# Exploring changes to a minibinder for AMV162

The target is AMV162, from Entomopoxvirinae.

Target sequence: MIILSIDIGVKNLGLSMISLIDNKCNIICIKENLPPLTSCKLYNKLNNIYNKYCIYNVDKVIIEQQFRGRKNIFYYGYIYSFFESKKISVQSTKPYTFNLNIKSYKLRKLHTINIFKNLIKNTNTSILSEYTKYDDIADATCIGLKWLNININNIIIESIQII

Starting binder: LRRLRRLEEENQKLFIPAFFRAARLSRRLSRARSRGGSSATIARLRAEIRAAYARMRRLARRRRRYRRLRRRLERRRR

A model of the two together, with the target as the first chain:
């Protein structure tokens, strides 16, 4: 099973491609920028991402549902429809921290970041010291692993790369 | 600096296909196990998968090395 999970920001797109077979994962985390809403540049950017990362090989796209922000909702709908037009199965999901009773936005972000740090810690990589901000790829990875119904305490990460 | 950026990009272009190759091999192993494939076939696929994962790890280490060198040069030029 190969999935692409997506975290949508106003200016940023966090992507996590996750391969799961026999309780073993390989993960590629991708950071991309989003162009303005009103231009054909959004389609061209998404098409560039689709080809650059060989997303035509992906079985399913998982997109975090957007409930607030006019721009966030627009990007969500656009990206959802883009991947459907490519004939890839697309599914919405709730944020990773949904129903966890963590009231502060900052604490919810920290929770997801700490999970992501623990995943990387076990793969013999010092990736995080090379990046200024990775909360978008942490969120994308966590919702993807949750959708795959993976117990993050029992998973074997064979490789993870941030590009 | 331009050479190191090119090396990072070339490494990334190799990593993406390697990721999908490892996934395809893993699917073949899963099918062989569920269909009662021979122990020889399963052992061969496991060895191919280990090699594919090792290649991915080597590419990841190489990219990190290029990135560290590039950042070091950028700091020295400031």

All structures and binding changes here are computational predictions, not measurements.

## Candidate 1: R27I and R57V

In the starting binder, our first reference, Arg27 touches target Ile2 and pairs with Asp59, while Arg57 pairs with target Glu158. Are these changes predicted to help or harm binding?

Result: Neither, really. Ile27 meets target Ile21 and both salt bridges disappear, suggesting they are dispensable. The reference stays.

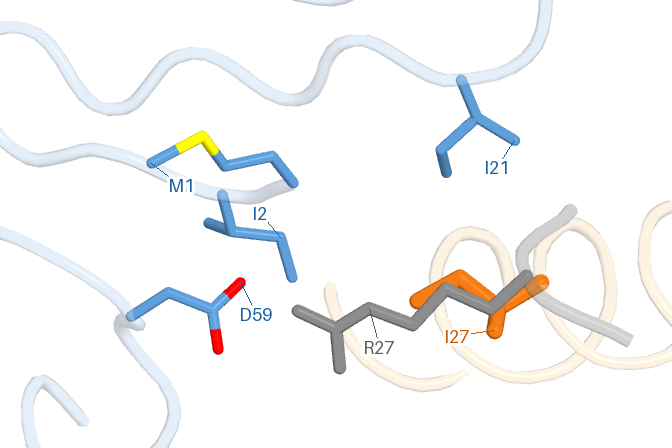
R27I beside target Ile2, Ile21 and Asp59, with the old side chain gray, the new one orange and target residues blue. The close-ups each come from a single predicted structure, whose polar contacts are dashed; the description keeps to bonds found in a majority of the models.

## Candidate 2: A60K and R63Y

Ala60 touches target Gln161; Arg63 contacts target Tyr131, Ile162 and Ile163. Would this candidate be expected to bind less well than the reference?

Result: No, about as well, so it is set aside. Tyr63 only grazes the target, but Lys60 reaches target Thr125 and Ile160, perhaps compensating.

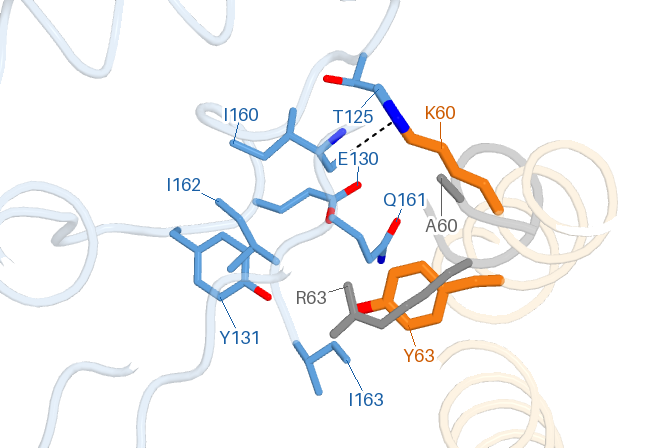
A60K and R63Y near target Thr125, Tyr131 and Gln161.

## Candidate 3: Q12N and F15Y

Gln12 rests against target Ile163, and Phe15 against target Ile28 and Gln161. What outcome would you anticipate?

Result: A large predicted improvement, making this the reference. Both positions keep their partners, while binder Ile16 trades target Ile28 for Ile163. These contacts neither explain the gain nor reveal which change drives it.

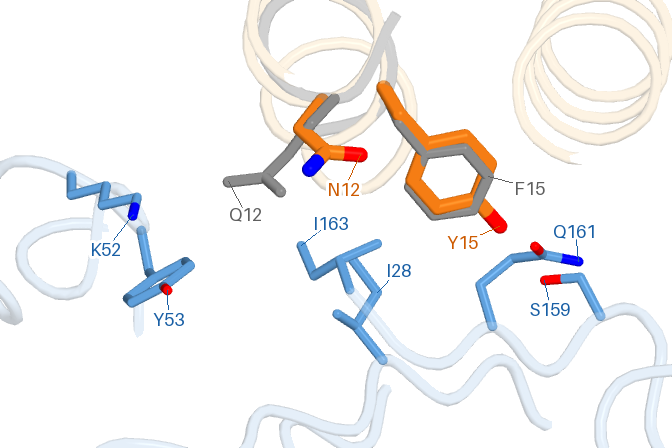
Q12N and F15Y near target Ile28, Gln161 and Ile163.

## Candidate 4: F19Y and R64Y

Phe19 lies across target strand residues Met17, Ser19 and Asn26 to Ile28; Arg64 makes only glancing contact. Any predicted binding penalty?

Result: None, and no bonus either, so the reference stays. Tyr19 hydrogen-bonds to the target backbone, possibly just repaying the cost of burying its hydroxyl. Tyr64 meets target Ser126.

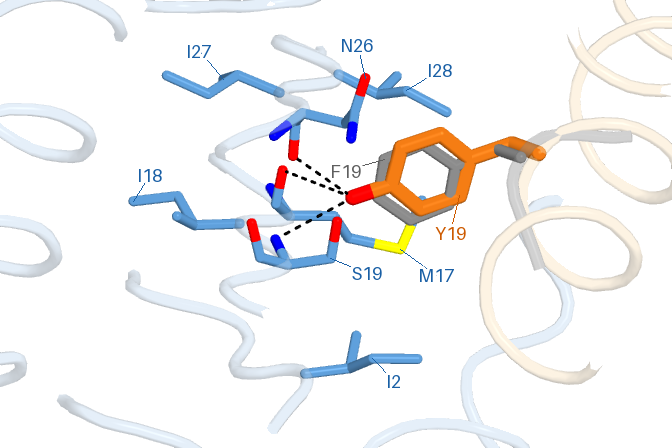
F19Y among target Met17, Ser19, Asn26 and Ile28.

## Candidate 5: F20E and R67H

Phe20 nestles among target Ile2, Met17, Cys54, Asn57 and Val58; Arg67 engages target Glu130 and Tyr131. Is predicted binding preserved, improved or reduced?

Result: Greatly reduced. The binder shifts, and although His67 still reaches target Glu130, Glu20 keeps only target Asn57. A charge probably suits this largely hydrophobic patch poorly.

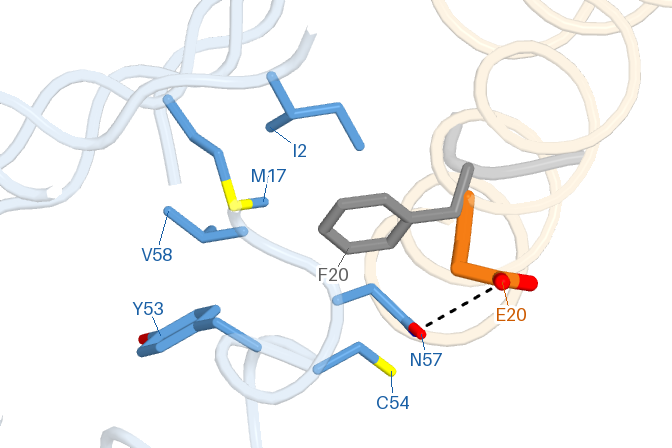
F20E among target Ile2, Met17, Cys54 and Asn57.

## Candidate 6: F19E, R67I and R71N

Phe19 covers the target strands around Met17 and Ile28, and both arginines touch target Glu130. Do these changes make a weaker predicted binder?

Result: Yes, far weaker. No reliable bound arrangement emerges, so contacts offer no explanation. Replacing the well-packed ring at 19 with a charge is one plausible cause.

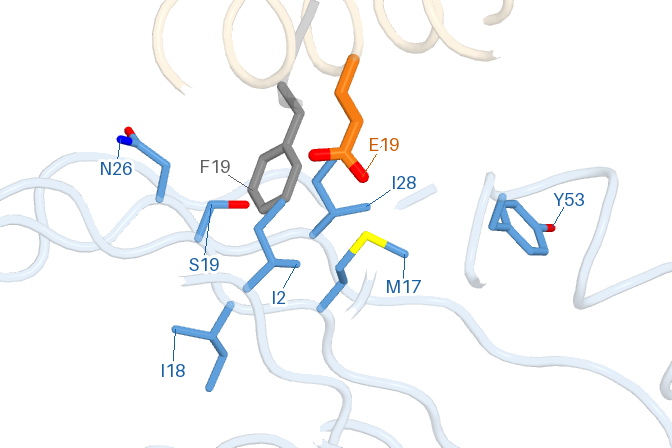
F19E with target Met17, Ser19, Asn26 and Ile28.

## Candidate 7: S30E and R67K

Ser30 hydrogen-bonds to target Asp22, while Arg67 holds target Glu130 and Tyr131. Does this pair help or harm modelled binding?

Result: It harms it. Glu30 has no stable partner, and Lys67 merely brushes target Ile127 and Tyr134. Repulsion from target Asp22 may contribute, as may lysine's smaller hydrogen-bonding capacity.

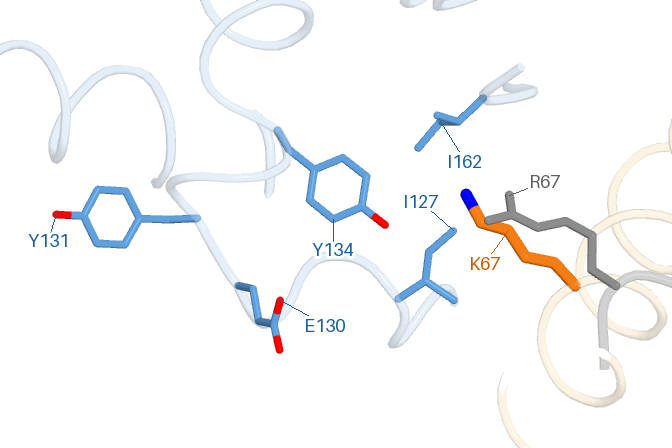
R67K near target Ile127, Glu130, Tyr131 and Tyr134.

## Candidate 8: Y15T, S30Y and R64T

Tyr15 touches target Ile28 and Gln161, Ser30 bonds to target Asp22, and Arg64 skims the surface. Would this candidate bind less well than the reference?

Result: Yes, less well in the prediction. Thr64 finds target Ile127, but Thr15 keeps only target Ile28 and Tyr30 goes unpartnered. Reduced coverage at 15 may be part of the cost.

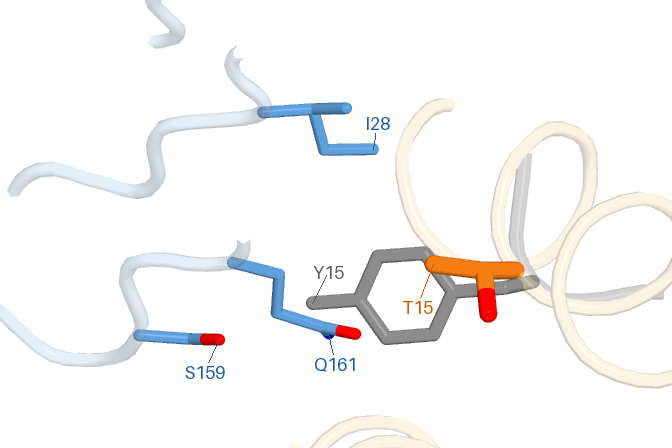
Y15T beside target Ile28, Ser159 and Gln161.

## Candidate 9: F20M, R63V and R67N

Phe20 occupies the hydrophobic patch, Arg63 contacts target Ile162 and Ile163, and Arg67 engages target Glu130 and Tyr131. What would you expect for binding?

Result: A steep predicted decline. Met20 misses target Ile2 and Val58, Val63 hardly reaches the target, and Asn67 makes no lasting contact. Losses on both helices probably add up.

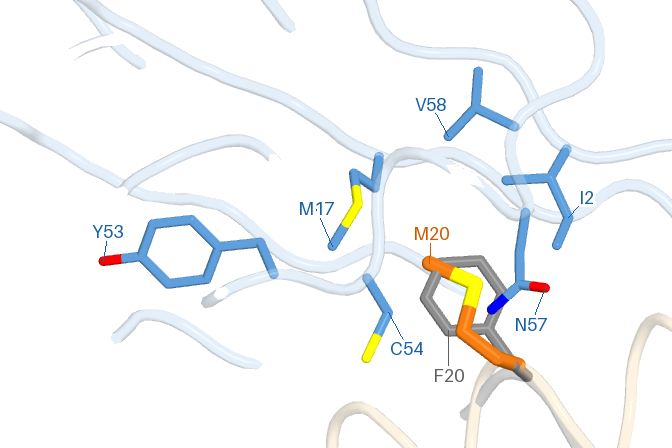
F20M among target Ile2, Met17, Cys54 and Val58.

## Candidate 10: I16A, F20Y and R71A

Ile16 touches target Tyr53, Cys54 and Ile163, Phe20 fills the neighbouring patch, and Arg71 meets target Glu130. Is there a binding penalty?

Result: Yes, a penalty is predicted. Tyr20 keeps the ring's contacts and adds backbone hydrogen bonds, but Ala16 loses target Ile163 and Ala71 disengages. Lost packing or hydroxyl burial could be responsible.

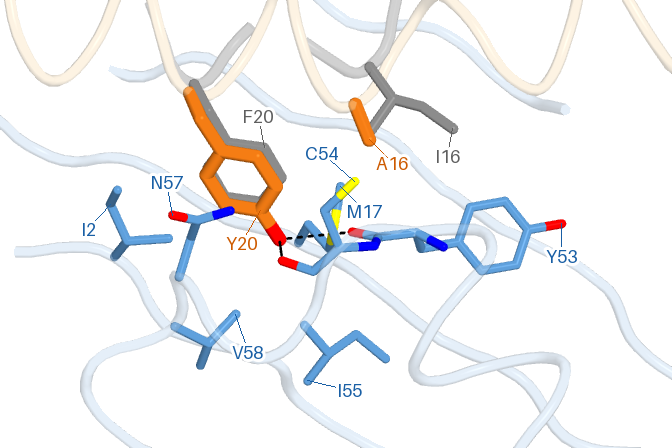
I16A and F20Y near target Met17, Tyr53 and Cys54.

## Candidate 11: Y15W, R63E and R64K

Tyr15 spans target Ile28 and Gln161, Arg63 contacts the target's last two residues, and Arg64 is mostly free. Is computed binding preserved, improved or reduced?

Result: Sharply reduced. Trp15 loses target Ile28, Glu63 only grazes target Gln161, and Lys64 meets target Ser126. The larger ring may fit poorly, and the charge reversal may also hurt.

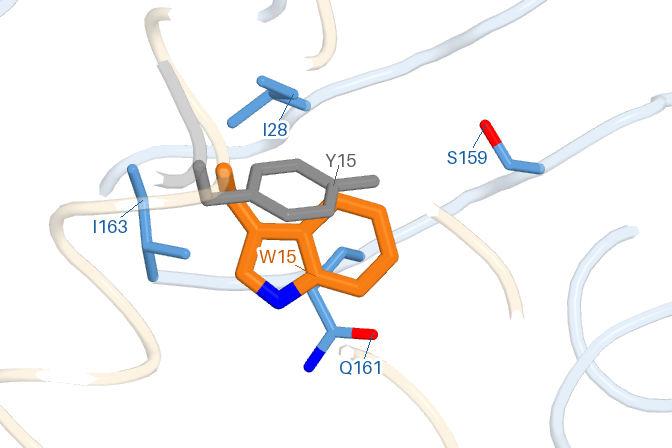
Y15W beside target Ile28, Gln161 and Ile163.

## Candidate 12: I16Y and Y53N

Ile16 sits against target Tyr53, Cys54 and Ile163; the binder's own Tyr53 hydrogen-bonds to target Asn26. Do these changes weaken the binder?

Result: Yes, predicted binding is much weaker. Tyr16 gains target Ile28 and Lys52 but loses Cys54, and Asn53 has no stable partner. Crowding at 16 and the missing hydrogen bond are both plausible causes.

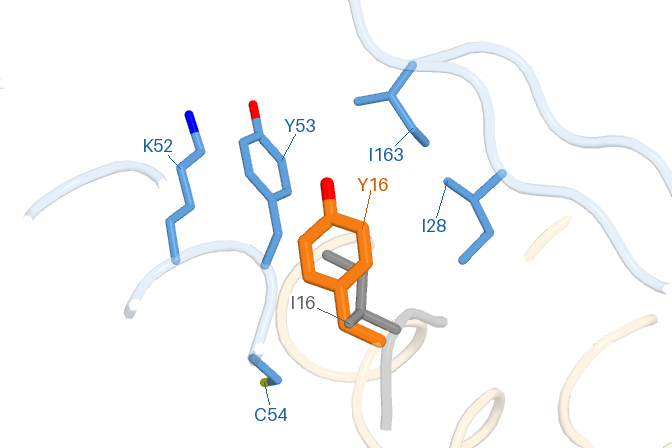
I16Y among target Ile28, Lys52, Tyr53 and Cys54.

## Candidate 13: I16R, A23L and S26T

Along the first helix, Ile16 touches target Tyr53, Cys54 and Ile163, Ala23 target Ile2, and Ser26 target Ile21. Do the changes help or harm?

Result: They severely harm predicted binding, and the binder cannot be placed reliably. A charge at 16 or extra bulk at 23 might keep the helix from settling.

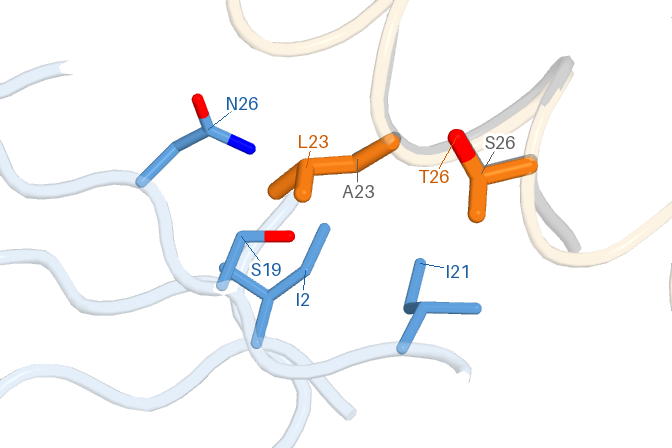
A23L and S26T, laid onto the reference's pose, near target Ile2, Ser19 and Ile21.

## Candidate 14: S26L, R64N and R71F

Ser26 touches target Ile21, Arg64 brushes the surface, and Arg71 meets target Glu130. Would this candidate bind less well than the reference?

Result: No, it is predicted to bind better and becomes the reference. Leu26 covers target Ile21 and Lys24, Asn64 bonds to the backbone of target Thr125 and touches Ile127, and Phe71 rests on target Ile127 and Ser129. Added packing probably helps, though no single change can take the credit.

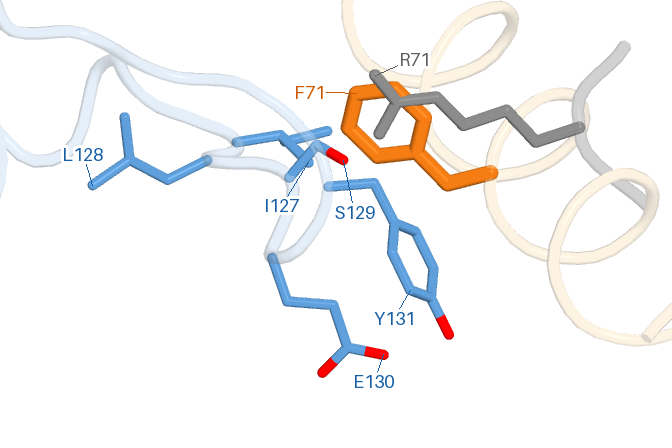
R71F beside target Ile127, Ser129 and Glu130.

## Candidate 15: L7G, R28Q and A52T

Binder Leu7, Arg28 and Ala52 make no lasting target contact. What outcome would you anticipate?

Result: Essentially no predicted change, and the reference stays. The replacements also lack partners, which likely explains it.

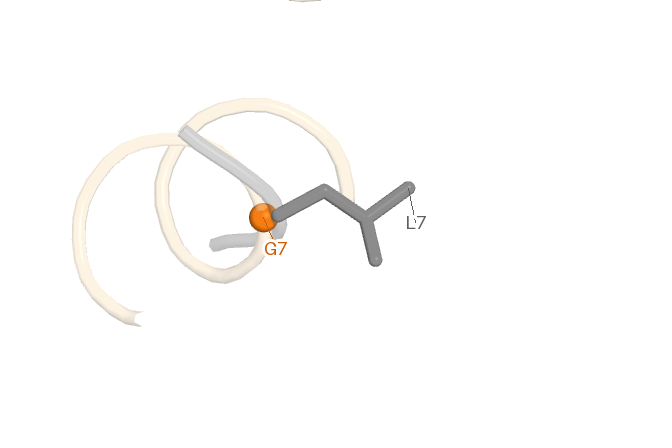
L7G, with no target residue close enough to draw.

## Candidate 16: L26R, R28Q and F71I

Leu26 touches target Ile21 and Lys24, Arg28 is unpartnered, and Phe71 touches target Ile127 and Ser129. Any predicted penalty?

Result: None, but no bonus, so the reference holds. Arg26 keeps both partners and pairs with target Glu158, perhaps offsetting repulsion from Lys24. Ile71 moves to target Glu130.

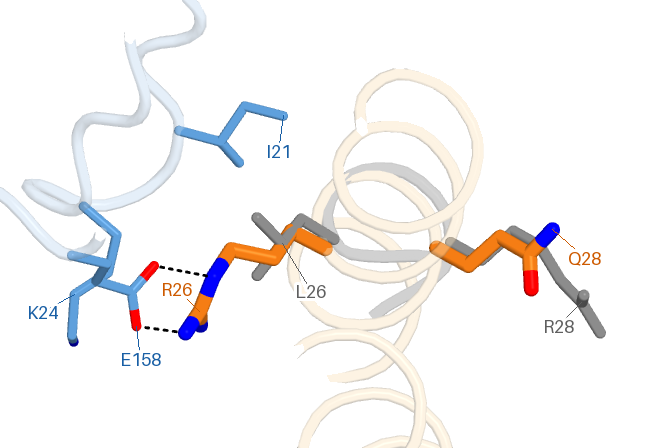
L26R and R28Q with target Ile21, Lys24 and Glu158.

## Candidate 17: R5I and A43S

Neither Arg5 nor Ala43 consistently touches the target. Is modelled binding preserved, improved or reduced?

Result: Preserved, presumably because neither replacement engages the target. The reference is retained.

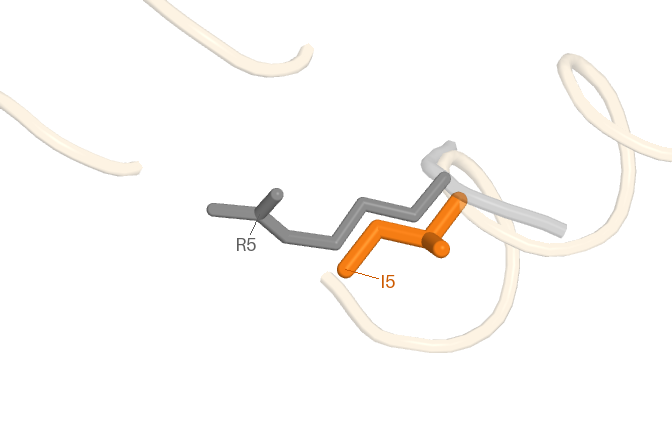
R5I, with no target residue near enough to show.

## Candidate 18: N12E and F71R

Asn12 touches target Ile163, and Phe71 lies on target Ile127 and Ser129. Does this pair make a weaker binder?

Result: No, predicted binding is about the same, and the reference stays. Glu12 keeps target Ile163, while Arg71 only skims target Glu130, suggesting the ring at 71 is not essential.

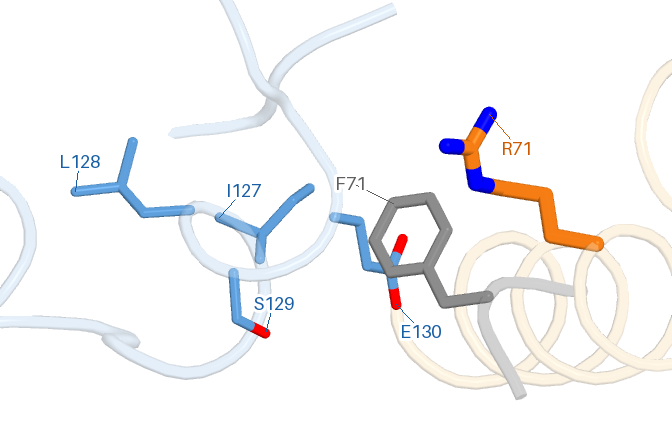
F71R beside target Ile127, Ser129 and Glu130.

## Which design comes out best?

Candidate 14, carrying Q12N, F15Y, S26L, R64N and R71F, has a confidently modelled interface and is predicted to bind far better than the start.

Final binder: LRRLRRLEEENNKLYIPAFFRAARLLRRLSRARSRGGSSATIARLRAEIRAAYARMRRLARRRNRYRRLRFRLERRRR

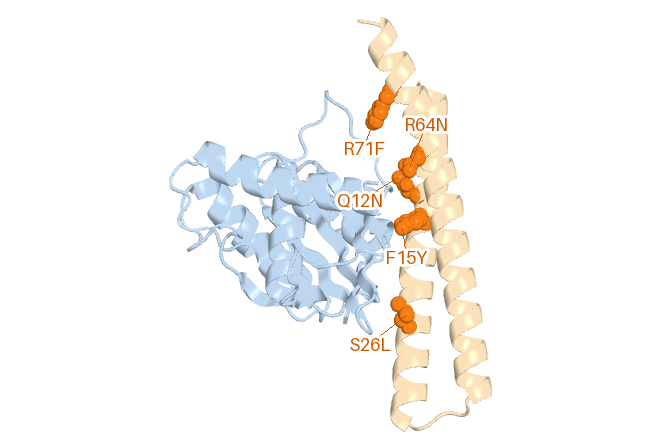
The final complex, with the target pale blue, the binder pale orange and changed side chains as orange spheres.

## What does AMV162 want from a binder?

The predictions favor a largely hydrophobic face on the first helix, although grouped changes make each position's role an inference. Aromatic rings at 19 and 20 cover the patch around target Ile2, Met17, Ile28 and Cys54, with phenylalanine or tyrosine accepted at 19 and phenylalanine faring best at 20. Tyr15, Ile16 and a small Ala23 flank them, while position 12 accepts asparagine or glutamate, and 26 leucine or arginine.

On the second helix, they favor Tyr53 bonding to target Asn26, Asn64 against the loop around target Ile127, and arginine at 67, whose replacement always accompanies a decline even though its salt bridge appears dispensable. Position 63 tolerates arginine or tyrosine, and 71 is permissive.

The predictions argue against charges at 16, 19 or 20, markedly smaller or larger side chains at 15 or 16, and, more tentatively, valine or glutamate at 63 and glutamate or tyrosine at 30.